# A minibinder and its interface with a spore coat protein

The target was a spore coat protein from the Parcubacteria group.

Target sequence: MIQGVAIKKVTAHKSEDGFFAELAKAGEEIFHEIRQTSYSETSAGAIKAFHNHKEYWEMWCVIKGRAKIVLADIREDSPTKGEIEVVMTGEGDMKVIAIPPGVAHGYQVLGTTPMGIIYHAGKEYDPANPGIEEIPHDSPMIGFDWSAV

Starting minibinder: QIDFTEFYNELKEDLKENIDDEEKMKEIVAAWAKKAKGLEENQLEMAADVIALAFAAARKKRKKKKKKKKKQ

Folding the sequences together gives this model.
Amino acid sequence: MIQGVAIKKVTAHKSEDGFFAELAKAGEEIFHEIRQTSYSETSAGAIKAFHNHKEYWEMWCVIKGRAKIVLADIREDSPTKGEIEVVMTGEGDMKVIAIPPGVAHGYQVLGTTPMGIIYHAGKEYDPANPGIEEIPHDSPMIGFDWSAV
Amino acid sequence: QIDFTEFYNELKEDLKENIDDEEKMKEIVAAWAKKAKGLEENQLEMAADVIALAFAAARKKRKKKKKKKKKQ
Repeated sequence: MIQGVAIKKVTAHKSEDGFFAELAKAGEEIFHEIRQTSYSETSAGAIKAFHNHKEYWEMWCVIKGRAKIVLADIREDSPTKGEIEVVMTGEGDMKVIAIPPGVAHGYQVLGTTPMGIIYHAGKEYDPANPGIEEIPHDSPMIGFDWSAV
Repeated sequence: QIDFTEFYNELKEDLKENIDDEEKMKEIVAAWAKKAKGLEENQLEMAADVIALAFAAARKKRKKKKKKKKKQ
């Protein structure tokens, strides 16, 4: 398990008219400061990886469709350096994933429908200084094989 | 509550133990699919996706293993 990564299983409270789910609450283990919340939808089969934010935490929740989330610890001084963690999540098994600064992260959309994901970031996006490292999804530095479907 | 990360990892281990027997791997996939039939509708889609992913990964490892045996 990558040091500092935390995962909360989300409980959906079903009713006749839908469901209610609490995602992230202050005081929970997964909770980190939120300076910006963003939402994206990604086409089925697409890979969006890897990104690394060295200065802030993110919390992720897949709320539409299904995804394989991949985390890779590339922090130089981490006791879990080199570890890769795979998380299956989305509709029917929603999770909130807390991602420490310096942990590379990405996902692949599963199934035949689009995937929707909420990002809670500890820093507001600054186009002049975005603070985002992009690493190719097939980089030997990480060594993750996405073609294993 | 089912956890599909654990589901996926357990299925992968079952397939890995039988990597040399494709018919046994197909039987394992069928048994896991049958166990999943009792899940709620939105969980059935996740189960199907995770089962397909695990089987494809196992078949890829089997092909790599066969290539290594022919490379002598």

All structures and outcomes here were computed rather than measured, with the effect of each substitution inferred from a model of the complex.

## The edges of the interface and the target's C-terminal tail

Variant 1 introduced F4R and E45I into the starting design, the first template (the running best, on which each variant was built and against which it was judged). In the binder's helix 1, F4 lay against target D93 and hydrogen-bonded to it through its backbone, while E45 in helix 3 formed a salt bridge with target R66. Predicted affinity fell sharply, and the model could no longer place the binder reliably. Losing an aromatic ring or a charge pair could each have contributed.

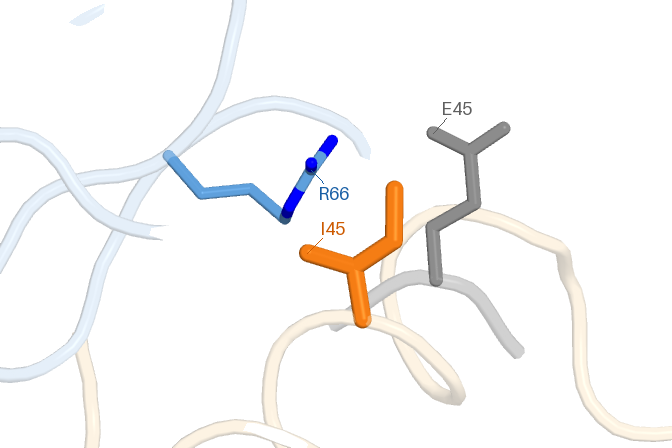
E45I near target R66, overlaid on the template's pose, with the old side chain gray, the new one orange and the target blue. Throughout, dashed lines are the polar contacts of just the one model drawn; the text follows the consensus of the predictions, so the two can differ.

Variant 2 carried A57V in helix 3, where the alanine only grazed target A148. It was expected to be a much stronger binder and became the template. The valine rested against both A148 and V149 at the end of the target chain, while binder D49 gained contact with target G111 and binder K60 with target S147. Valine's extra methyl groups probably filled space beside the nonpolar tail that alanine had left open.

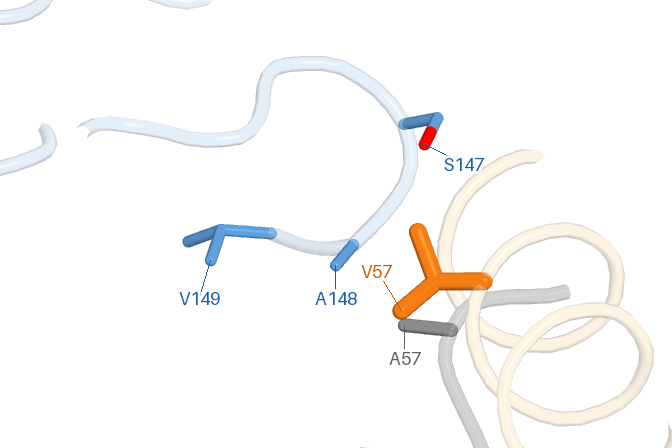
A57V with target S147, A148 and V149.

Variant 3 tested M46F, in the part of helix 3 where methionine lay across target R66, T89 and G90. Predicted affinity was essentially unchanged, so the substitution was not kept. The ring also reached target M88 and D93, but binder L53 lost its contact with M88. The site evidently had room for phenylalanine, although a wider footprint alone brought no advantage.

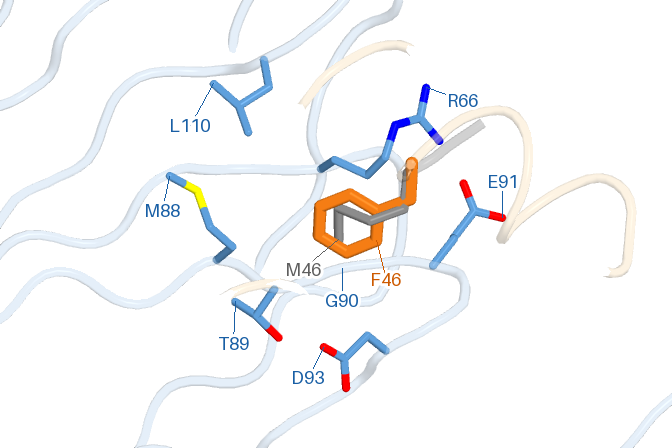
M46F among target R66, M88, T89, G90 and D93.

## The binder's N-terminus and the loop around target D93

Variant 4 combined I2R with F4W. Binder I2, in the opening loop, brushed target D93, the residue on which F4 rested. The pair underperformed badly in silico and yielded no dependable binding geometry. Tryptophan may have been too bulky, or arginine may have been unwelcome with target K9 and K95 near this end of the binder.

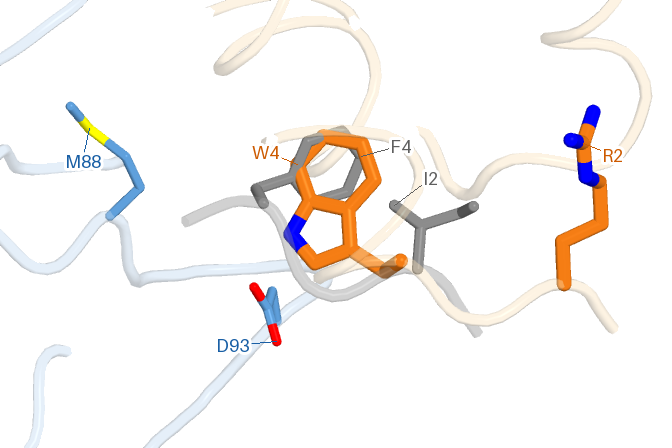
F4W and I2R with target M88 and D93, overlaid on the template's pose.

Variant 5 contained Q1N, F4M and N42D. Binder Q1 skimmed target G92, F4 sat against D93, and N42 in helix 3 leaned on target K14. The predicted effect was strongly negative. N1 had no lasting contact, but M4 kept the interactions with D93, and D42 added a salt bridge to K14. Farther away, binder L53 slipped off target M88 and binder K60 off target S147. The local contacts did not explain so large a drop.

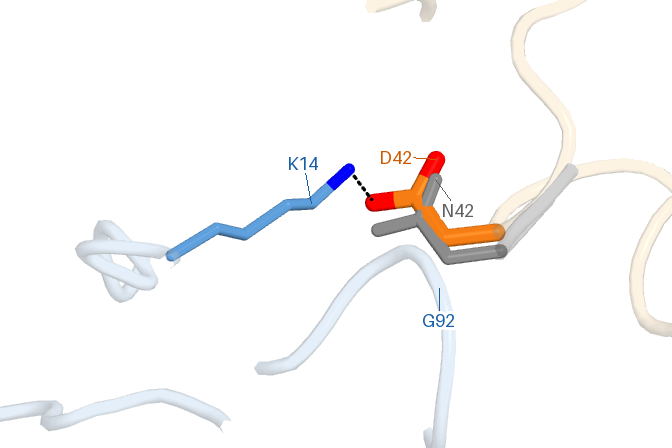
N42D with target K14 and G92.

## Helix 3 along the target's tail and central patch

Variant 6 paired A54V with K61Q. Binder A54 had no persistent partner, whereas K61 touched target A148 and hydrogen-bonded to its backbone. Predicted affinity rose, and both substitutions entered the template. V54 lightly touched target V149, and Q61 stayed against A148 while bonding to the backbone of V149 instead. In helix 1, binder K12 and K16 met V149, and Y8 traded V149 for target V86. The tail may have settled more snugly between the helices, though neither substitution could be credited alone.

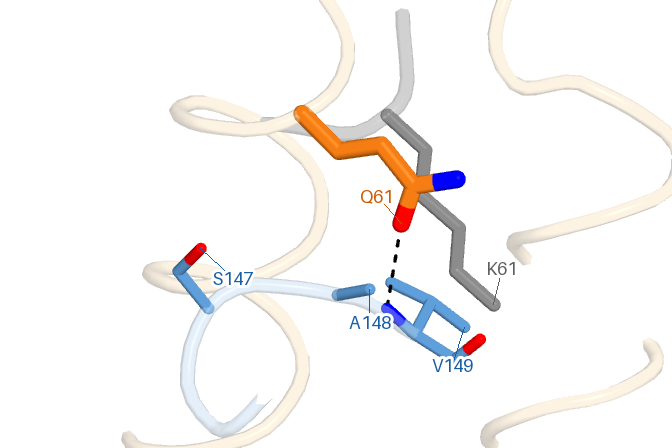
K61Q with target S147, A148 and V149.

Variant 7 made the single substitution M46E, at a methionine that now contacted target R66, M88 and T89. This design was expected to be a far weaker binder, and its placement on the target became uncertain. Glutamate might in principle have paired with R66, but the position also faced nonpolar M88 and lay near acidic E91 and D93. Burying a carboxylate there probably cost more than any salt bridge could repay.

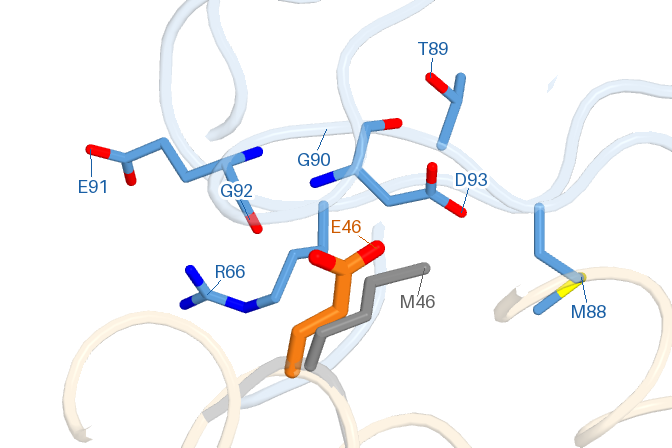
M46E near target R66, M88, T89, E91 and D93, overlaid on the template's pose.

Variant 8 brought together F4M, K12V and V57K. Binder F4 lay on target D93, K12 touched V149, and V57 nestled against S147, A148 and V149. Predicted affinity dropped steeply, with no trustworthy model of the complex. V57K was a plausible cause, since it put a long, charged side chain where a small hydrophobic one had helped, but it was not isolated.

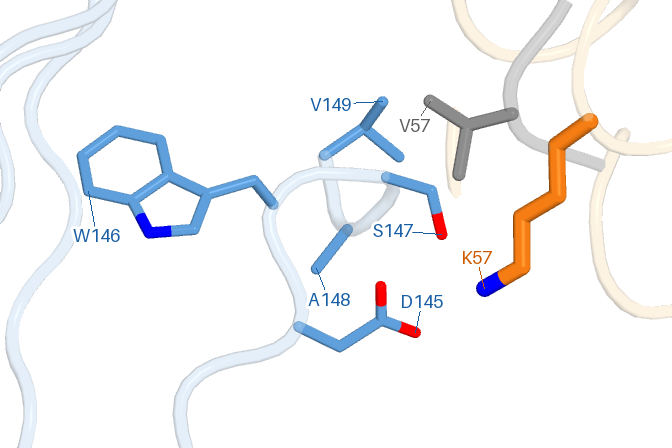
V57K with target residues D145 to V149.

Variant 9 carried K12L, M46W and Q61H. Binder K12 and Q61 held the target's tail, the latter by a hydrogen bond to the V149 backbone, and M46 covered target R66, M88 and T89. The combination underperformed the template by a wide margin in silico. W46 spread onto target G90, G92 and D93 and bonded to the E91 backbone, yet binder Q43 lost its hold on G92. Neither L12 nor H61 kept a consistent contact, and binder K16 left V149. New contacts in the centre apparently did not offset these losses.

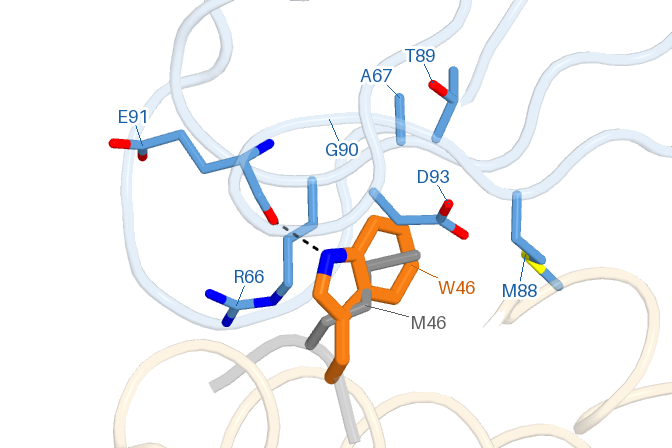
M46W among target R66, M88, T89, G90, E91 and D93.

## The rim near target K14 and the area around R66

Variant 10 introduced E40V in the loop before helix 3. This glutamate had formed a salt bridge with target K14 in the starting design, but had no regular partner in the current template. The predicted effect was severely negative, and the model settled on no reliable arrangement. Direct contacts offered no explanation. A branched hydrophobic residue may have suited the loop poorly, or longer-range attraction to K14 may have mattered.

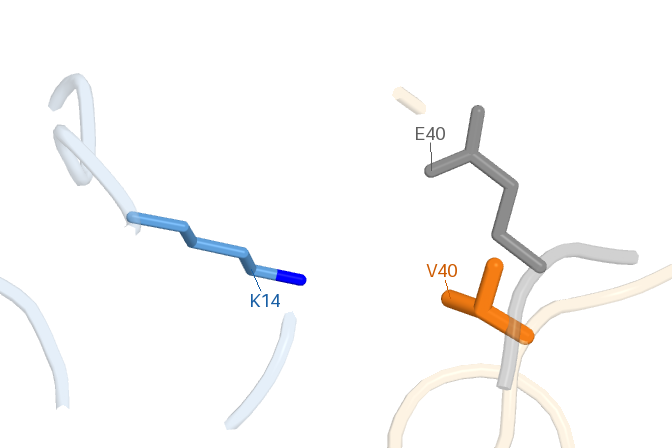
E40V near target K14.

Variant 11 combined F4Y, D49S and Q61L. Binder F4 rested on target D93, D49 formed a salt bridge with R66 and touched L110 and G111, and Q61 bonded to the V149 backbone. Predicted affinity fell a long way, leaving the binding mode unresolved. Serine lacks aspartate's charge, leucine's side chain cannot hydrogen-bond, and tyrosine adds a hydroxyl that needs room and a partner. Any of these could have hurt.

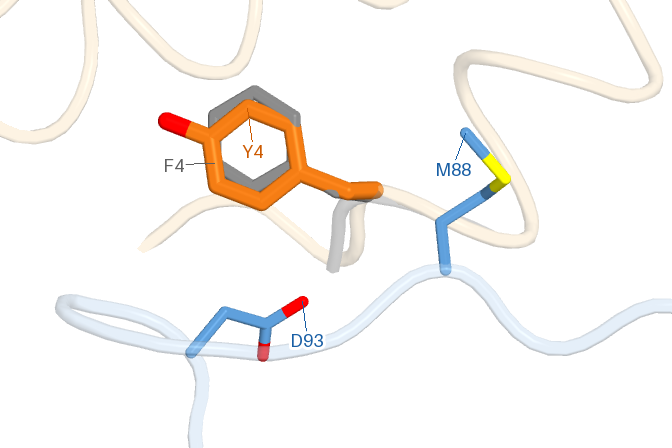
F4Y with target M88 and D93.

Variant 12 tested A58L in helix 3, where the alanine just reached target V149. A much weaker binder was expected. Leucine touched V149 no more firmly, while binder Q61 lost its hydrogen bond to that residue, K16 lost its contact with it, and E45 no longer lay against target R66. The larger side chain probably disturbed the seating of the tail, even though a modest enlargement at neighbouring position 57 had helped.

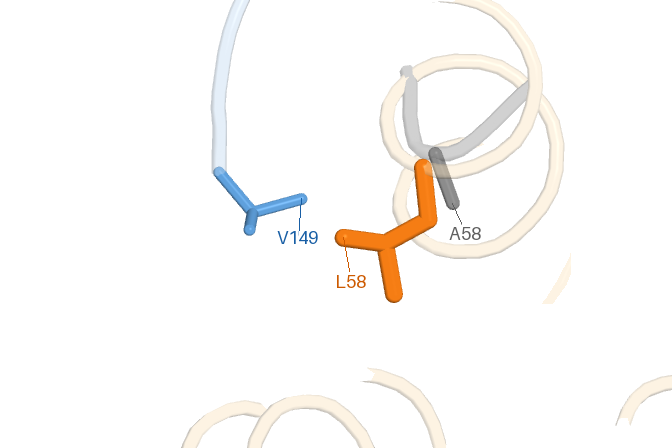
A58L with target V149.

Variant 13 shortened an acidic side chain with E45D. Binder E45 had both leaned on target R66 and formed a salt bridge with it. The predicted effect was neutral, and the template was retained. Aspartate still touched R66 but lost the bridge. That charge pair therefore seemed dispensable, perhaps because binder D49 also paired with the arginine.

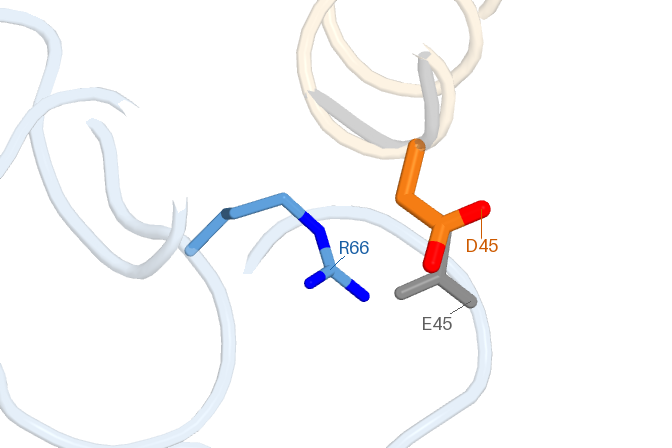
E45D with target R66.

## Helix 1 against the target's strands and adjoining loop

Variant 14 applied F4R alone, replacing the ring that lay against target D93. Predicted affinity plunged, and the binder could not be positioned with any certainty. Although D93 is acidic, the surroundings included nonpolar M88 and basic K95, so arginine may have been both poorly solvated and repelled. This suggested that F4R could have accounted for the result of variant 1 without any contribution from E45I.

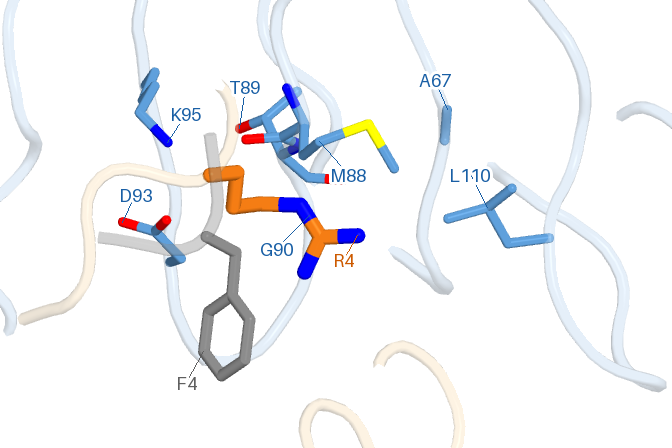
F4R near target M88, D93 and K95, overlaid on the template's pose.

Variant 15 contained F4M, K12S and M46F. Binder F4 contacted target D93, K12 touched V149, and M46 lay over R66, M88 and T89. It outperformed the template in silico, and all three substitutions were carried forward. M4 preserved the interactions with D93, S12 only brushed V149, and F46 extended over target G90, G92 and D93. Binder Y8 also gained a hydrogen bond to target K68.

M46F alone had been neutral on an earlier template, and F4M had appeared in two poorly performing combinations. The benefit may thus have depended on context, with a flexible methionine perhaps accommodating the new ring, or it may have come from K12S.

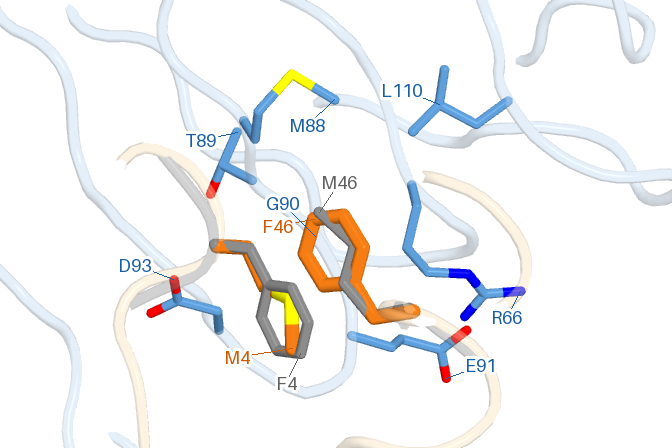
M46F and F4M with target R66, M88, T89, G90 and D93.

Variant 16 paired Y8F with Q61H. Binder Y8 lay on target V86 and M88 and hydrogen-bonded to K68, while Q61 touched A148 and bonded to the V149 backbone. The predicted effect was heavily negative. F8 kept the nonpolar contacts but had no hydroxyl to offer K68. H61 failed to engage the tail, as in variant 9, and binder K64 lost a hydrogen bond to target S147. Polar anchors had gone from both helices, which probably explained the decline, though their shares could not be separated.

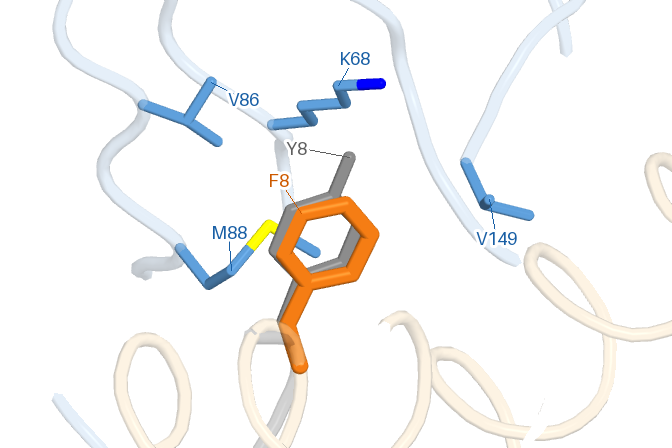
Y8F with target K68, V86, M88 and V149.

## The start of helix 3

Variant 17 tested N42D alone, at an asparagine that made glancing contact with target K14, E91 and G92. It performed about as well as the template in silico and was not adopted. D42 formed a salt bridge with K14 and rested on G92, while binder E45 drew away from target R66. A charge pair at the rim often gains little, because water solvates both partners well. The result also made N42D a less likely cause of the drop in variant 5.

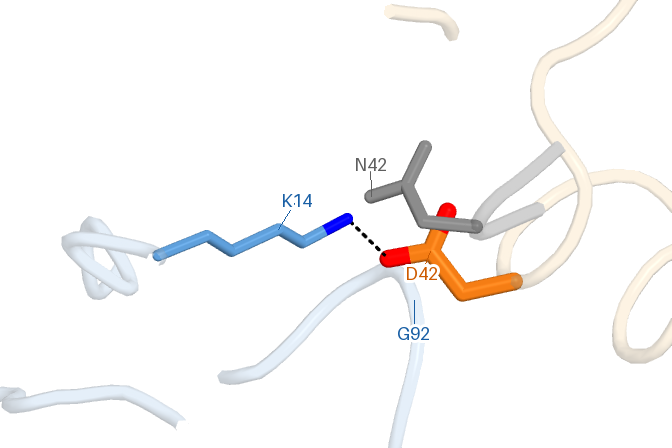
N42D with target K14 and G92.

Variant 18 reversed a charge with E41K, at a binder position with no stable contact to the target. Predicted affinity held level, and the template stayed as it was. Lysine likewise found no partner, although binder E45 again lost its close contact with target R66. Position 41 probably faced solvent, where either charge was acceptable.

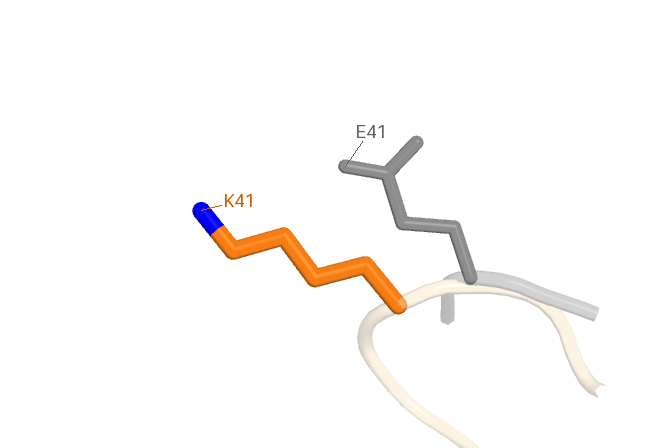
E41K, with no target residue near enough to be drawn.

## What the target favored

The best design overall was variant 15, which differed from the start by F4M, K12S, M46F, A54V, A57V and K61Q. It was predicted to be a much stronger binder than the starting design, and its interface was modelled with confidence.

Final sequence: QIDMTEFYNELSEDLKENIDDEEKMKEIVAAWAKKAKGLEENQLEFAADVIALVFAVARKQRKKKKKKKKKQ

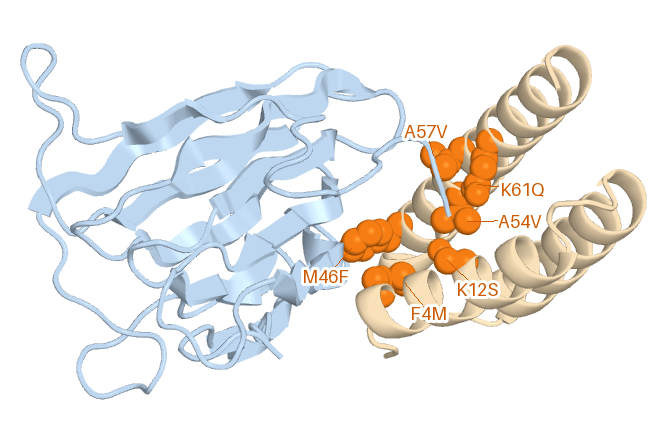
The final complex, with the target pale blue, the binder pale orange and the side chains that differ from the start as orange spheres.

At the target's tail, S147 to V149, the predictions favored a compact hydrophobic residue at binder position 57, with valine giving the clearest single gain. They also favored glutamine at 61 to bond with the tail's backbone, adopted together with valine at 54, and alanine over leucine at 58.

Over the central patch of target R66, M88 and T89 to D93, they favored methionine or phenylalanine at binder positions 4 and 46. Tyrosine at 8 covered target V86 and M88 while bonding to K68. Polar contacts retained from the start included binder D3 with target K9 and K95, T5 and Q43 with the target's backbone, and D49 with R66, though none was tested alone. Salt bridges from binder positions 42 and 45 mattered little.

The substitutions most clearly disfavored were arginine at 4, glutamate at 46, valine at 40 and leucine at 58. Tryptophan at 4 or 46, lysine at 57, and loss of the polar interactions at 8, 49 or 61 also accompanied large predicted losses, but only in combination with other substitutions.